# Mutating a helical minibinder against a LuxR-type protein

The target was an HTH luxR-type domain-containing protein from Bacteroidales.

Target sequence: MQQEQKPFFSPLPNNLQINESEYVKAEICITMADAIARTTNNSVYIIDYNRKNFLYVSSNPLFLCGRTTKEVKEKGYGFYFEVVPPEEIHKLMEINEAGFRFYYEQPSEKRLALTIEYDFHICTSQRHKHLIHHKLTPILLSDKGDIWLALCTVSLSPNKDSGEVLVSDNTCTDRYVYSFKGKRWRKQPEIILSEREKEILQLSVKGLSNVEIGESLYIDANTVKFHKKKLFEKLHAENITEAVGIAAYLRLI

Starting binder sequence: NKRLERIQKKFNKVMAELEQVTADYHKQMAKAGGLHADILHAYFEAQFDQYRMRFMQVMQEFQ

Predicted structure:
């Protein structure tokens, strides 16, 4: 039982040796994470790969699934087995394993720049199942470059079904999607928006209609519609709301 | 010590900026309705995520 739960968060053997004196840094990270958690409805937590438990869990309710922060920390890795649908556990374990493999294939200095994100369901009861969007970014490494602490955020997923498993590099525009069939990460094509496409998105954020955008840019409303159709295709977006969200997330606007 | 003070100062600066962005979001949302409110929400959620990354970068300075 103990051995089965521990591999869930540590899919690779690790040789972490973190001196207790280093935990001054961890305590400060907790204080900062808690301050961030008070500014958002999203849940925030920190995984400690040395102690193999949650270092910190915010009081935001989404991740807690009706439990207290104390209860979640006492359950540790066992918490996931309680709240994640059993049929999703193996997929979640594969995501963890593939993600760690990807991180450790990178030079150690790059690992802090990588965020992995994916969807899974959590249950507060048999009738209250939520699809959540989970993001994980390493914040501290050991002296040997192994992942020691990682900060996680949990939000409600905007998707209807579990989306792609994505790794992004916060120092550039590189993105990688995991293929469950091929058991491989695939680098995604770079998305490039024209200046006109960026202008249309920025004016949409300001609340302008197609006619108003056309007036601002000296083109007719039908031309605005055609530009929107092209940028939806580039962004794999179904509507202007989604296109703005994706473009802003990718720092294209 | 000096390093801790520098990191705390950077953290406080990012927090102050986030408070301003949050206030601006609420002001705009109070005026927005329908589709525009949806677009603003999506835009500001992406902005909040960028601040999450900046906080992580501050924490990573302990490295």
């Amino acid at each position: 039982m103990q051995q089965e739960q521990k591999p869930f968060f540590s899919p690779l053997p690790n040789n972490l040796q973190i001196n207790e004196s280093e935990y001054v840094k961890a305590e400060i990270c907790i204080t900062m994470a808690d301050a961030i958690a008070r500014t958002t409805n999203n849940s925030v937590y920190i995984i400690d790969y040395n102690r193999k438990n949650f270092l910190y869990v915010s009081s935001n309710p989404l991740f807690l699934c009706g439990r207290t922060t104390k209860e979640v920390k006492e359950k540790g890795y066992g918490f996931y087995f309680e709240v994640v649908p059993p049929e999703e556990i193996h997929k979640l374990m594969e995501i963890n394993e593939a993600g760690f493999r990807f991180y450790y294939e990178q030079p150690s200095e790059k690992r802090l720049a990588l965020t992995i994100e994916y969807d899974f369901h959590i249950c507060t009861s048999q009738r209250h199942k939520h699809l959540i969007h989970h993001k994980l970014t390493p914040i501290l490494l050991s002296d040997k470059g192994d992942i020691w602490l990682a900060l996680c955020t949990v939000s409600l997923s905007p998707n209807k079904d579990s989306g792609e498993v994505l790794v992004s590099d916060n120092t550039c525009t590189d993105r990688y999607v995991y293929s469950f069939k091929g058991k491989r990460w695939r680098k995604q094509p770079e998305i490039i928006l024209s200046e006109r496409e960026k202008e249309i998105l920025q004016l949409s954020v300001k609340g302008l209609s197609n006619v108003e955008i056309g007036e601002s840019l000296y083109i007719d409303a039908n031309t605005v519609k055609f530009h929107k159709k092209k940028l939806f295709e580039k962004l794999h977006a179904e509507n202007i709301t989604e296109a703005v969200g994706i473009a802003a997330y990718l720092r294209l606007i | 010590n000096k390093r801790l003070e520098r990191i705390q100062k950077k953290f406080n600066k990012v927090m102050a900026e986030l408070e301003q962005v949050t206030a601006d979001y609420h002001k705009q949302m109070a005026k927005a309705g329908g589709l525009h409110a949806d677009i603003l929400h999506a835009y500001f959620e992406a902005q909040f995520d960028q601040y999450r990354m900046r906080f992580m970068q501050v924490m990573q300075e302990f490295q």

Nothing was measured at the bench; all structures and effects on binding are a model's predictions.

## 1. Tyr43 to His and Ala46 to Ile

On the binder's second helix, Tyr43 lay against target Val205, Val244, Ala248 and Ile253, while Ala46 touched target Ala248 and Tyr249. Mutating them to His and Ile was predicted to weaken binding, so the start remained the current lead.

His43 kept only Val205, Ile46 added target Gly245, and binder His36 lost its hydrogen bonds. The smaller, more polar histidine probably covered this hydrophobic patch poorly, though Ile46 may share the blame.

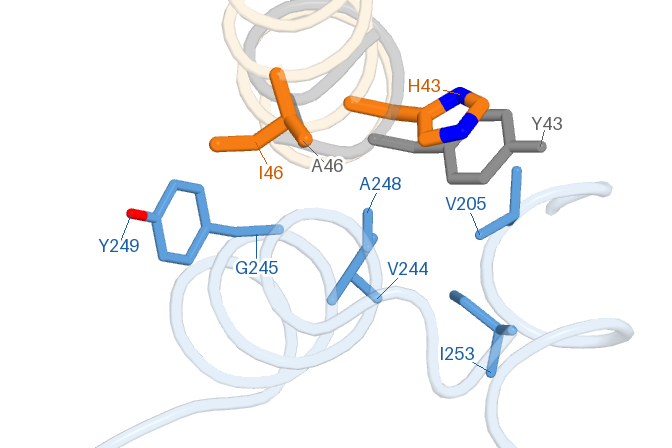
Tyr43 to His and Ala46 to Ile (old side chains gray, new orange) near target Val205, Ala248 and Tyr249 (blue). In every panel, a dashed line is a polar contact in that particular model; the discussion ignores those that don't recur across predictions.

## 2. Ile39 to His

Binder Ile39 nestled among target Val205, Ile240, Thr241 and Val244. With histidine there, the mutant was far inferior by the score and was dropped.

It could not be placed reliably on the target, so its contacts were unknown. A rigid, polar ring may fit this largely nonpolar site badly.

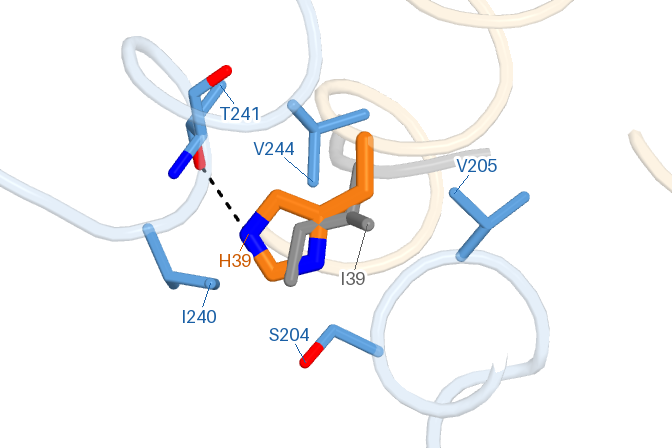
Ile39 to His among target Val205, Ile240, Thr241 and Val244.

## 3. Phe48 to Lys

Binder Phe48 had no consistent partner on the target. Lysine in its place was predicted to strengthen binding, and this mutant became the current lead.

Lys48 leaned against target Thr40 and hydrogen-bonded to its backbone. Binder Met15 also reached target Thr39, and binder Phe62 reached target Met32. The gain plausibly came from trading an idle ring for a hydrogen-bond donor.

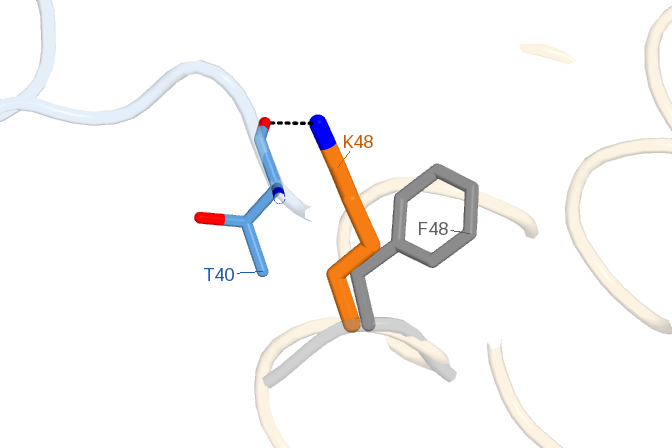
Phe48 to Lys beside target Thr40.

## 4. Met56 to Ile and Phe62 to Leu

Binder Met56 rested on the target's strand residues Thr137, Ile139 and Leu151, and binder Phe62 on target Lys25, Ile28 and Met32. The predicted effect of Ile56 with Leu62 was positive, and both joined Lys48 in the current lead.

Ile56 kept the same partners, while Leu62 retained Ile28 and a backbone hydrogen bond to Lys25. Binder Gln63 traded target Leu112 for Leu140, and binder Met15 and Met59 lost target Ala35 and Ala33, respectively. More compact side chains may have settled better, but neither mutation was tested alone.

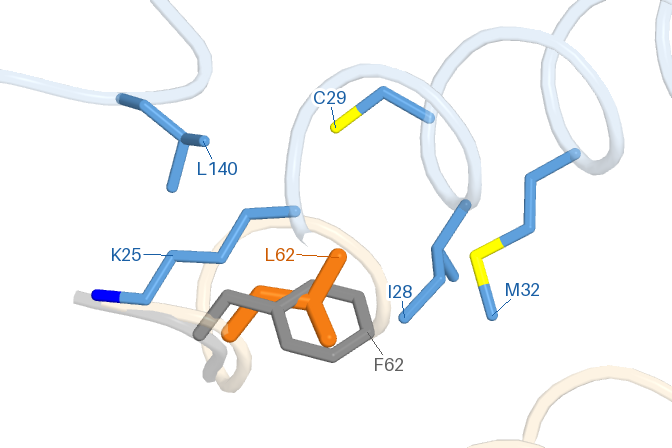
Phe62 to Leu near target Lys25, Ile28 and Met32.

## 5. Ile56 to Trp

Binder Ile56, spanning target Thr137, Ile139 and Leu151, was enlarged to tryptophan. This was predicted to weaken binding, and isoleucine stayed.

Trp56 held only Thr137, and binder Gln63 lost target Leu140. The indole was probably too bulky to lie against the hydrophobic strand residues.

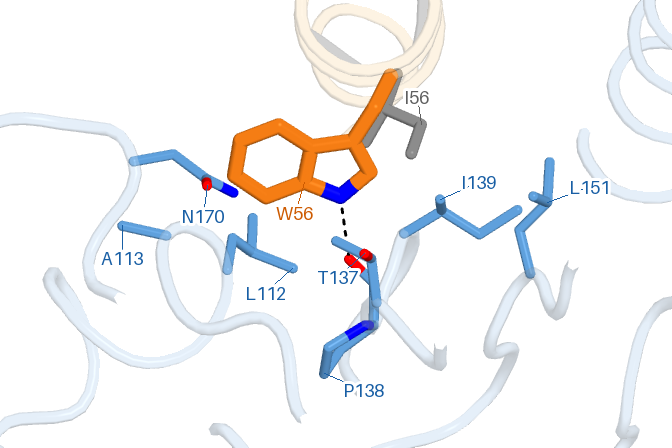
Ile56 to Trp by target Thr137, Ile139 and Leu151.

## 6. Ala46 to Leu and Gln60 to Arg

Binder Ala46 faced target Ala248 and Tyr249, while binder Gln60 hydrogen-bonded to the target backbone at Leu112 and Pro138. The double mutant was inferior by the score and was set aside.

Arg60 preserved the glutamine's contacts. Leu46 and binder Asp49 lost Tyr249, and binder Gln50 lost its hydrogen bond to Ala248, although Asp49 gained a salt bridge to target Arg251. This suggested crowding at position 46, without excluding a cost from Arg60.

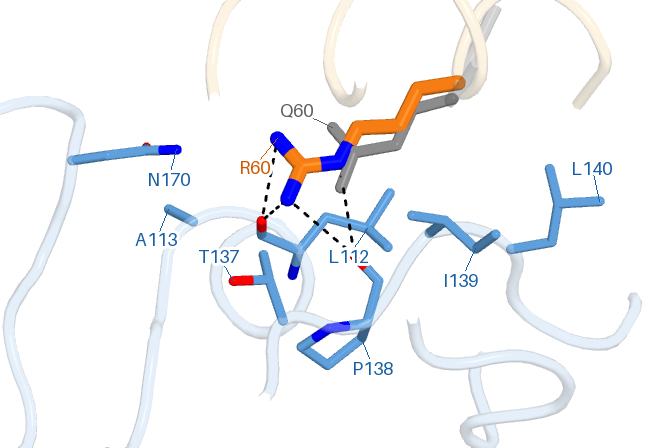
Gln60 to Arg near target Leu112, Pro138 and Ile139.

## 7. Gln8 to Met

Gln8, on the binder's first helix, only grazed target Met32. The predicted effect of methionine was neutral, and the current lead stood.

Met8 made fuller contact with Met32, apparently adding little where binder Phe11 already covered that residue.

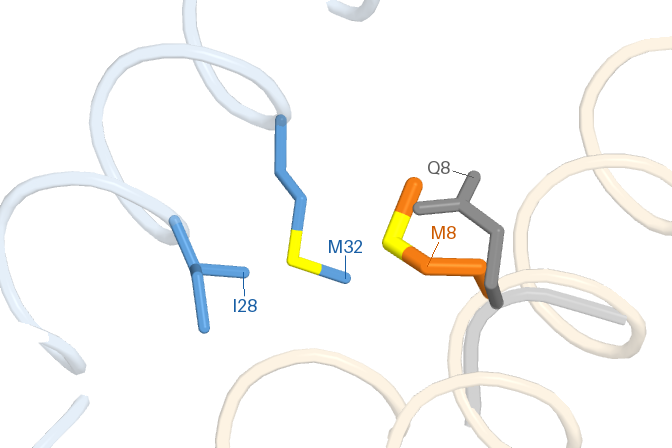
Gln8 to Met beside target Ile28 and Met32.

## 8. Ile39 to Leu

Binder Ile39, between target Val205, Ile240, Thr241 and Val244, became its isomer leucine. The mutant was comparable by the score and was not kept.

Leu39 lost Val205 but held the rest, and binder His36 gained a hydrogen bond to the backbone of target Lys206. Similar size and hydrophobicity probably made the exchange easy.

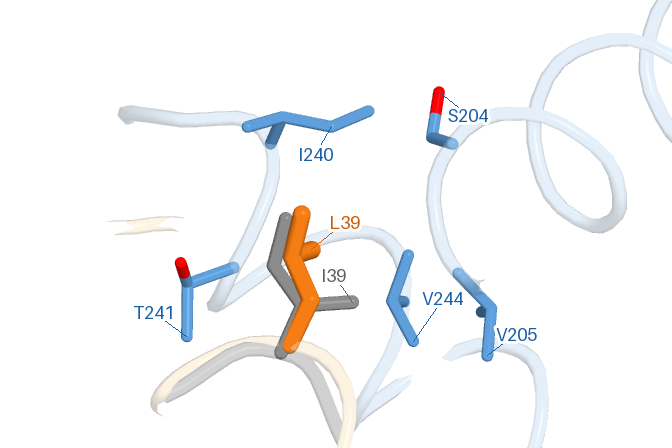
Ile39 to Leu among target Val205, Ile240, Thr241 and Val244.

## 9. His36 to Glu

Binder His36 hydrogen-bonded to the target backbone at Val205 and Gly207 and touched Lys206. Glutamate was predicted to leave binding about the same, so histidine remained.

Glu36 merely rested against Gly207. The lost hydrogen bonds may have been worth little, since water can satisfy exposed backbone groups too.

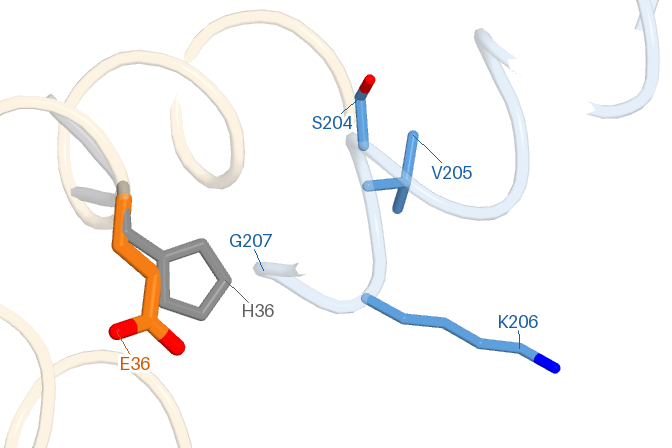
His36 to Glu by target Val205, Lys206 and Gly207.

## 10. Ile39 to Ser and Lys48 to Tyr

Binder Ile39 occupied the patch around target Ile240 and Thr241, and binder Lys48 engaged target Thr40. Serine and tyrosine together had a negligible predicted effect, and neither was adopted.

Ser39 hydrogen-bonded to Thr241, while Tyr48 touched Thr40 and hydrogen-bonded to target Thr39. Binder Leu35 lost Ile240, and binder Asp38 gained Thr241. New polar contacts may have offset the lost hydrophobic ones.

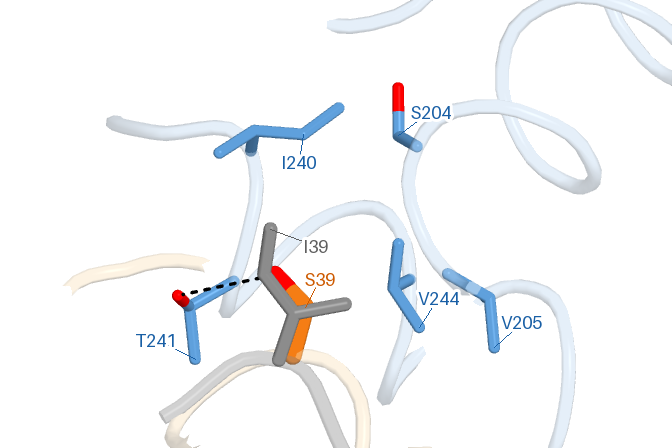
Ile39 to Ser near target Ile240 and Thr241.

## 11. Asp38 to Asn and Ile39 to Gln

Binder Asp38 just brushed target Thr241, at the edge of the patch that binder Ile39 filled. With amides at both positions, the mutant was roughly level by the score, leaving the current lead in place.

Asn38 stayed marginal, and Gln39 kept target Ile240 and Thr241. Flexible glutamine may adapt where histidine could not, which suggests that shape mattered more than polarity.

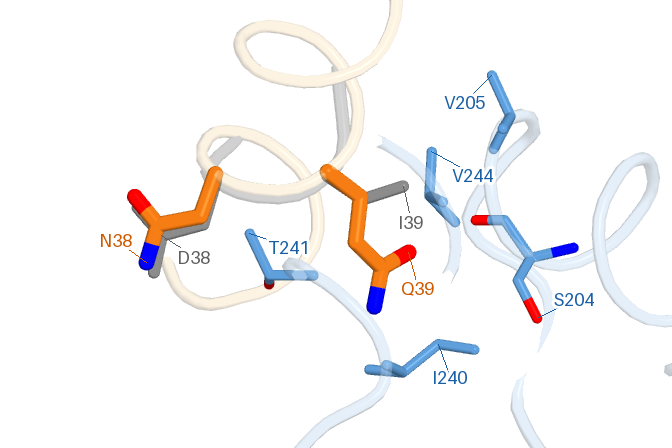
Ile39 to Gln and Asp38 to Asn near target Ile240, Thr241 and Val244.

## 12. Asp49 to His

Binder Asp49 formed a salt bridge with target Lys135 and touched target Tyr249. Histidine was predicted neither to strengthen nor to weaken binding appreciably, and Asp49 stayed.

His49 kept both partners, now hydrogen-bonding to Lys135, while binder Gln50 and Arg52 rearranged their contacts. A neutral polar partner seemed sufficient for this lysine.

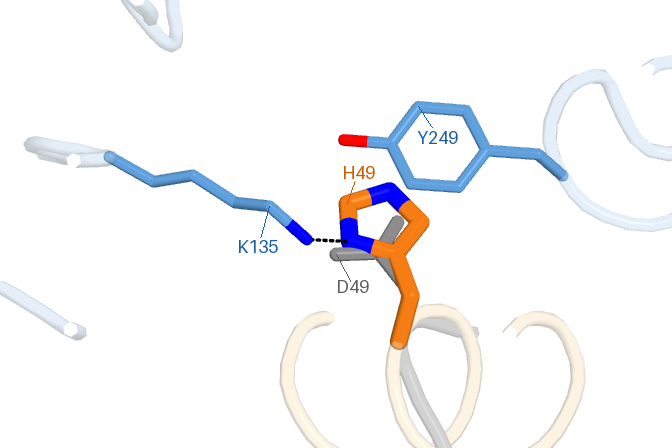
Asp49 to His with target Lys135 and Tyr249.

## 13. Asp49 to Asn and Ile56 to Val

Binder Asp49 paired with target Lys135, and binder Ile56 covered target Thr137, Ile139 and Leu151. The predicted effect of the two mutations was neutral, so neither was carried forward.

Asn49 hydrogen-bonded to Lys135, and Val56 reached only Thr137. Binder Arg52 no longer sat near the like charge of Lys135, a relief that may have balanced the lost packing.

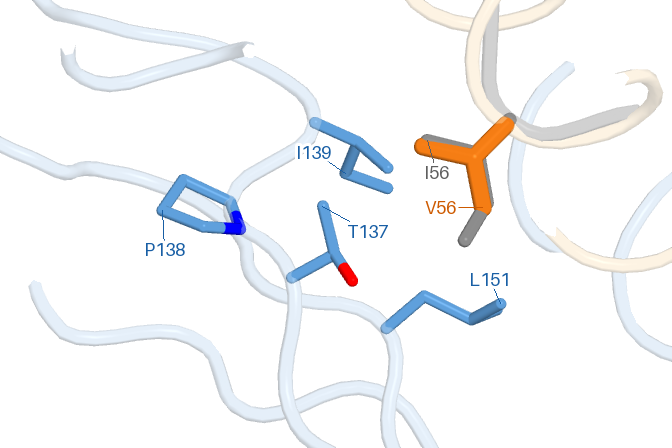
Ile56 to Val by target Thr137, Ile139 and Leu151.

## 14. Leu40 to Met

Binder Leu40 scarcely reached target Val205. The methionine mutant was about equal by the score, and leucine was retained.

Met40 was just as peripheral, which probably explains the indifference.

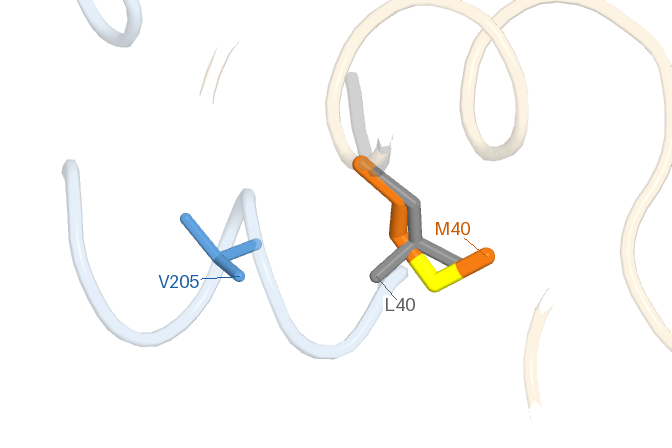
Leu40 to Met beside target Val205.

## 15. His36 to Gln

Binder His36, hydrogen-bonded to target Val205 and Gly207, became glutamine. Predicted binding hardly moved, and the current lead held.

Gln36 kept the bond to the Val205 backbone and still touched Gly207. As with glutamate, the exact hydrogen-bond pattern appeared unimportant.

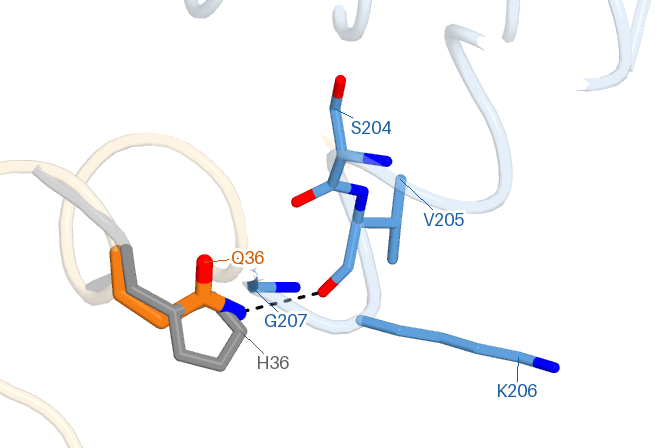
His36 to Gln by target Val205, Lys206 and Gly207.

## 16. Glu19 to Pro and Leu62 to Tyr

Binder Glu19 skimmed target Thr39, while binder Leu62 touched target Ile28 and hydrogen-bonded through its backbone to target Lys25. This pair of mutations was predicted to weaken binding greatly and was rejected.

Pro19 made no lasting contact, and Tyr62 lay against Lys25, losing both Ile28 and the hydrogen bond. Proline lacks a backbone NH and may have disrupted the first helix, but its effect cannot be separated from the tyrosine's.

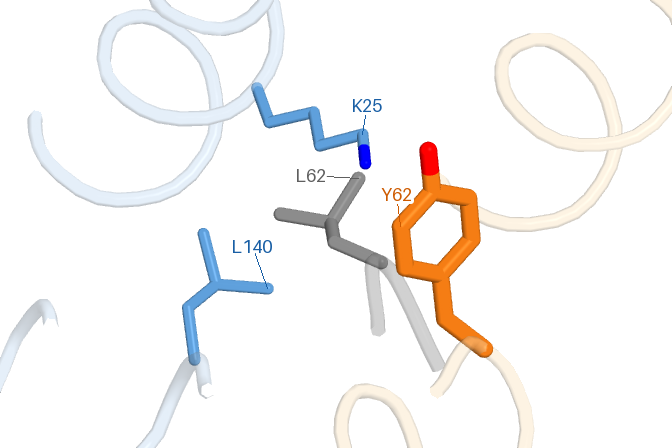
Leu62 to Tyr near target Lys25 and Leu140, with the old binder overlaid on the new pose.

## 17. Arg52 to Lys

Binder Arg52 hydrogen-bonded to target Thr137 and touched target Thr153 and the like-charged Lys135. Lysine had essentially no predicted effect, and arginine stayed.

Lys52 kept Thr153 but turned toward target Thr40 and hydrogen-bonded to target Asn42. One polar arrangement probably substituted for another.

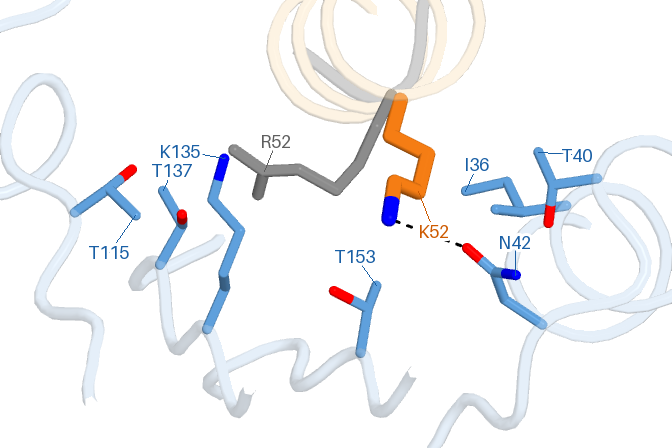
Arg52 to Lys among target Thr40, Asn42, Lys135, Thr137 and Thr153.

## The best design and what the target favors

The best design carried Phe48 to Lys, Met56 to Ile and Phe62 to Leu. It was far superior to the start by the score, and its interface was predicted with confidence.

Final binder sequence: NKRLERIQKKFNKVMAELEQVTADYHKQMAKAGGLHADILHAYFEAQKDQYRMRFIQVMQELQ

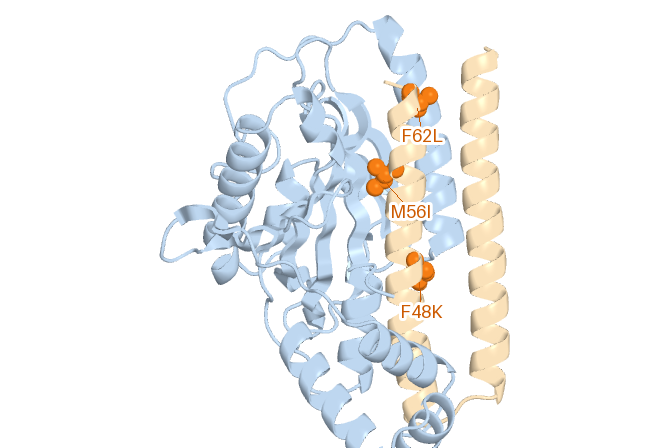
The final complex, with the target pale blue, the binder pale orange and the mutated side chains as orange spheres.

The predictions favor a binder that covers the target's hydrophobic patches with well-fitted side chains. Binder Ile39, Tyr43 and Ala46 met the target helices around Val205, Val244 and Ala248, and binder Ile56 covered the strands at Ile139 and Leu151. Binder Phe11, Phe55, Met59 and Leu62 lined the target helix from Ile28 to Ile36, though of these only position 62 was varied.

On the binder, the clearest predicted preference is for a hydrogen-bond donor such as lysine at 48. Paired mutations suggest a large aromatic at 43, a small residue at 46 and compact aliphatic side chains at 56 and 62. Position 49 accepted charged or neutral partners for target Lys135, and 8, 36, 40 and 52 tolerated the changes tried. The predictions argue against histidine at the otherwise accommodating 39, against tryptophan at 56 and, less certainly, against histidine at 43, bulk at 46, tyrosine at 62 and proline within the first helix.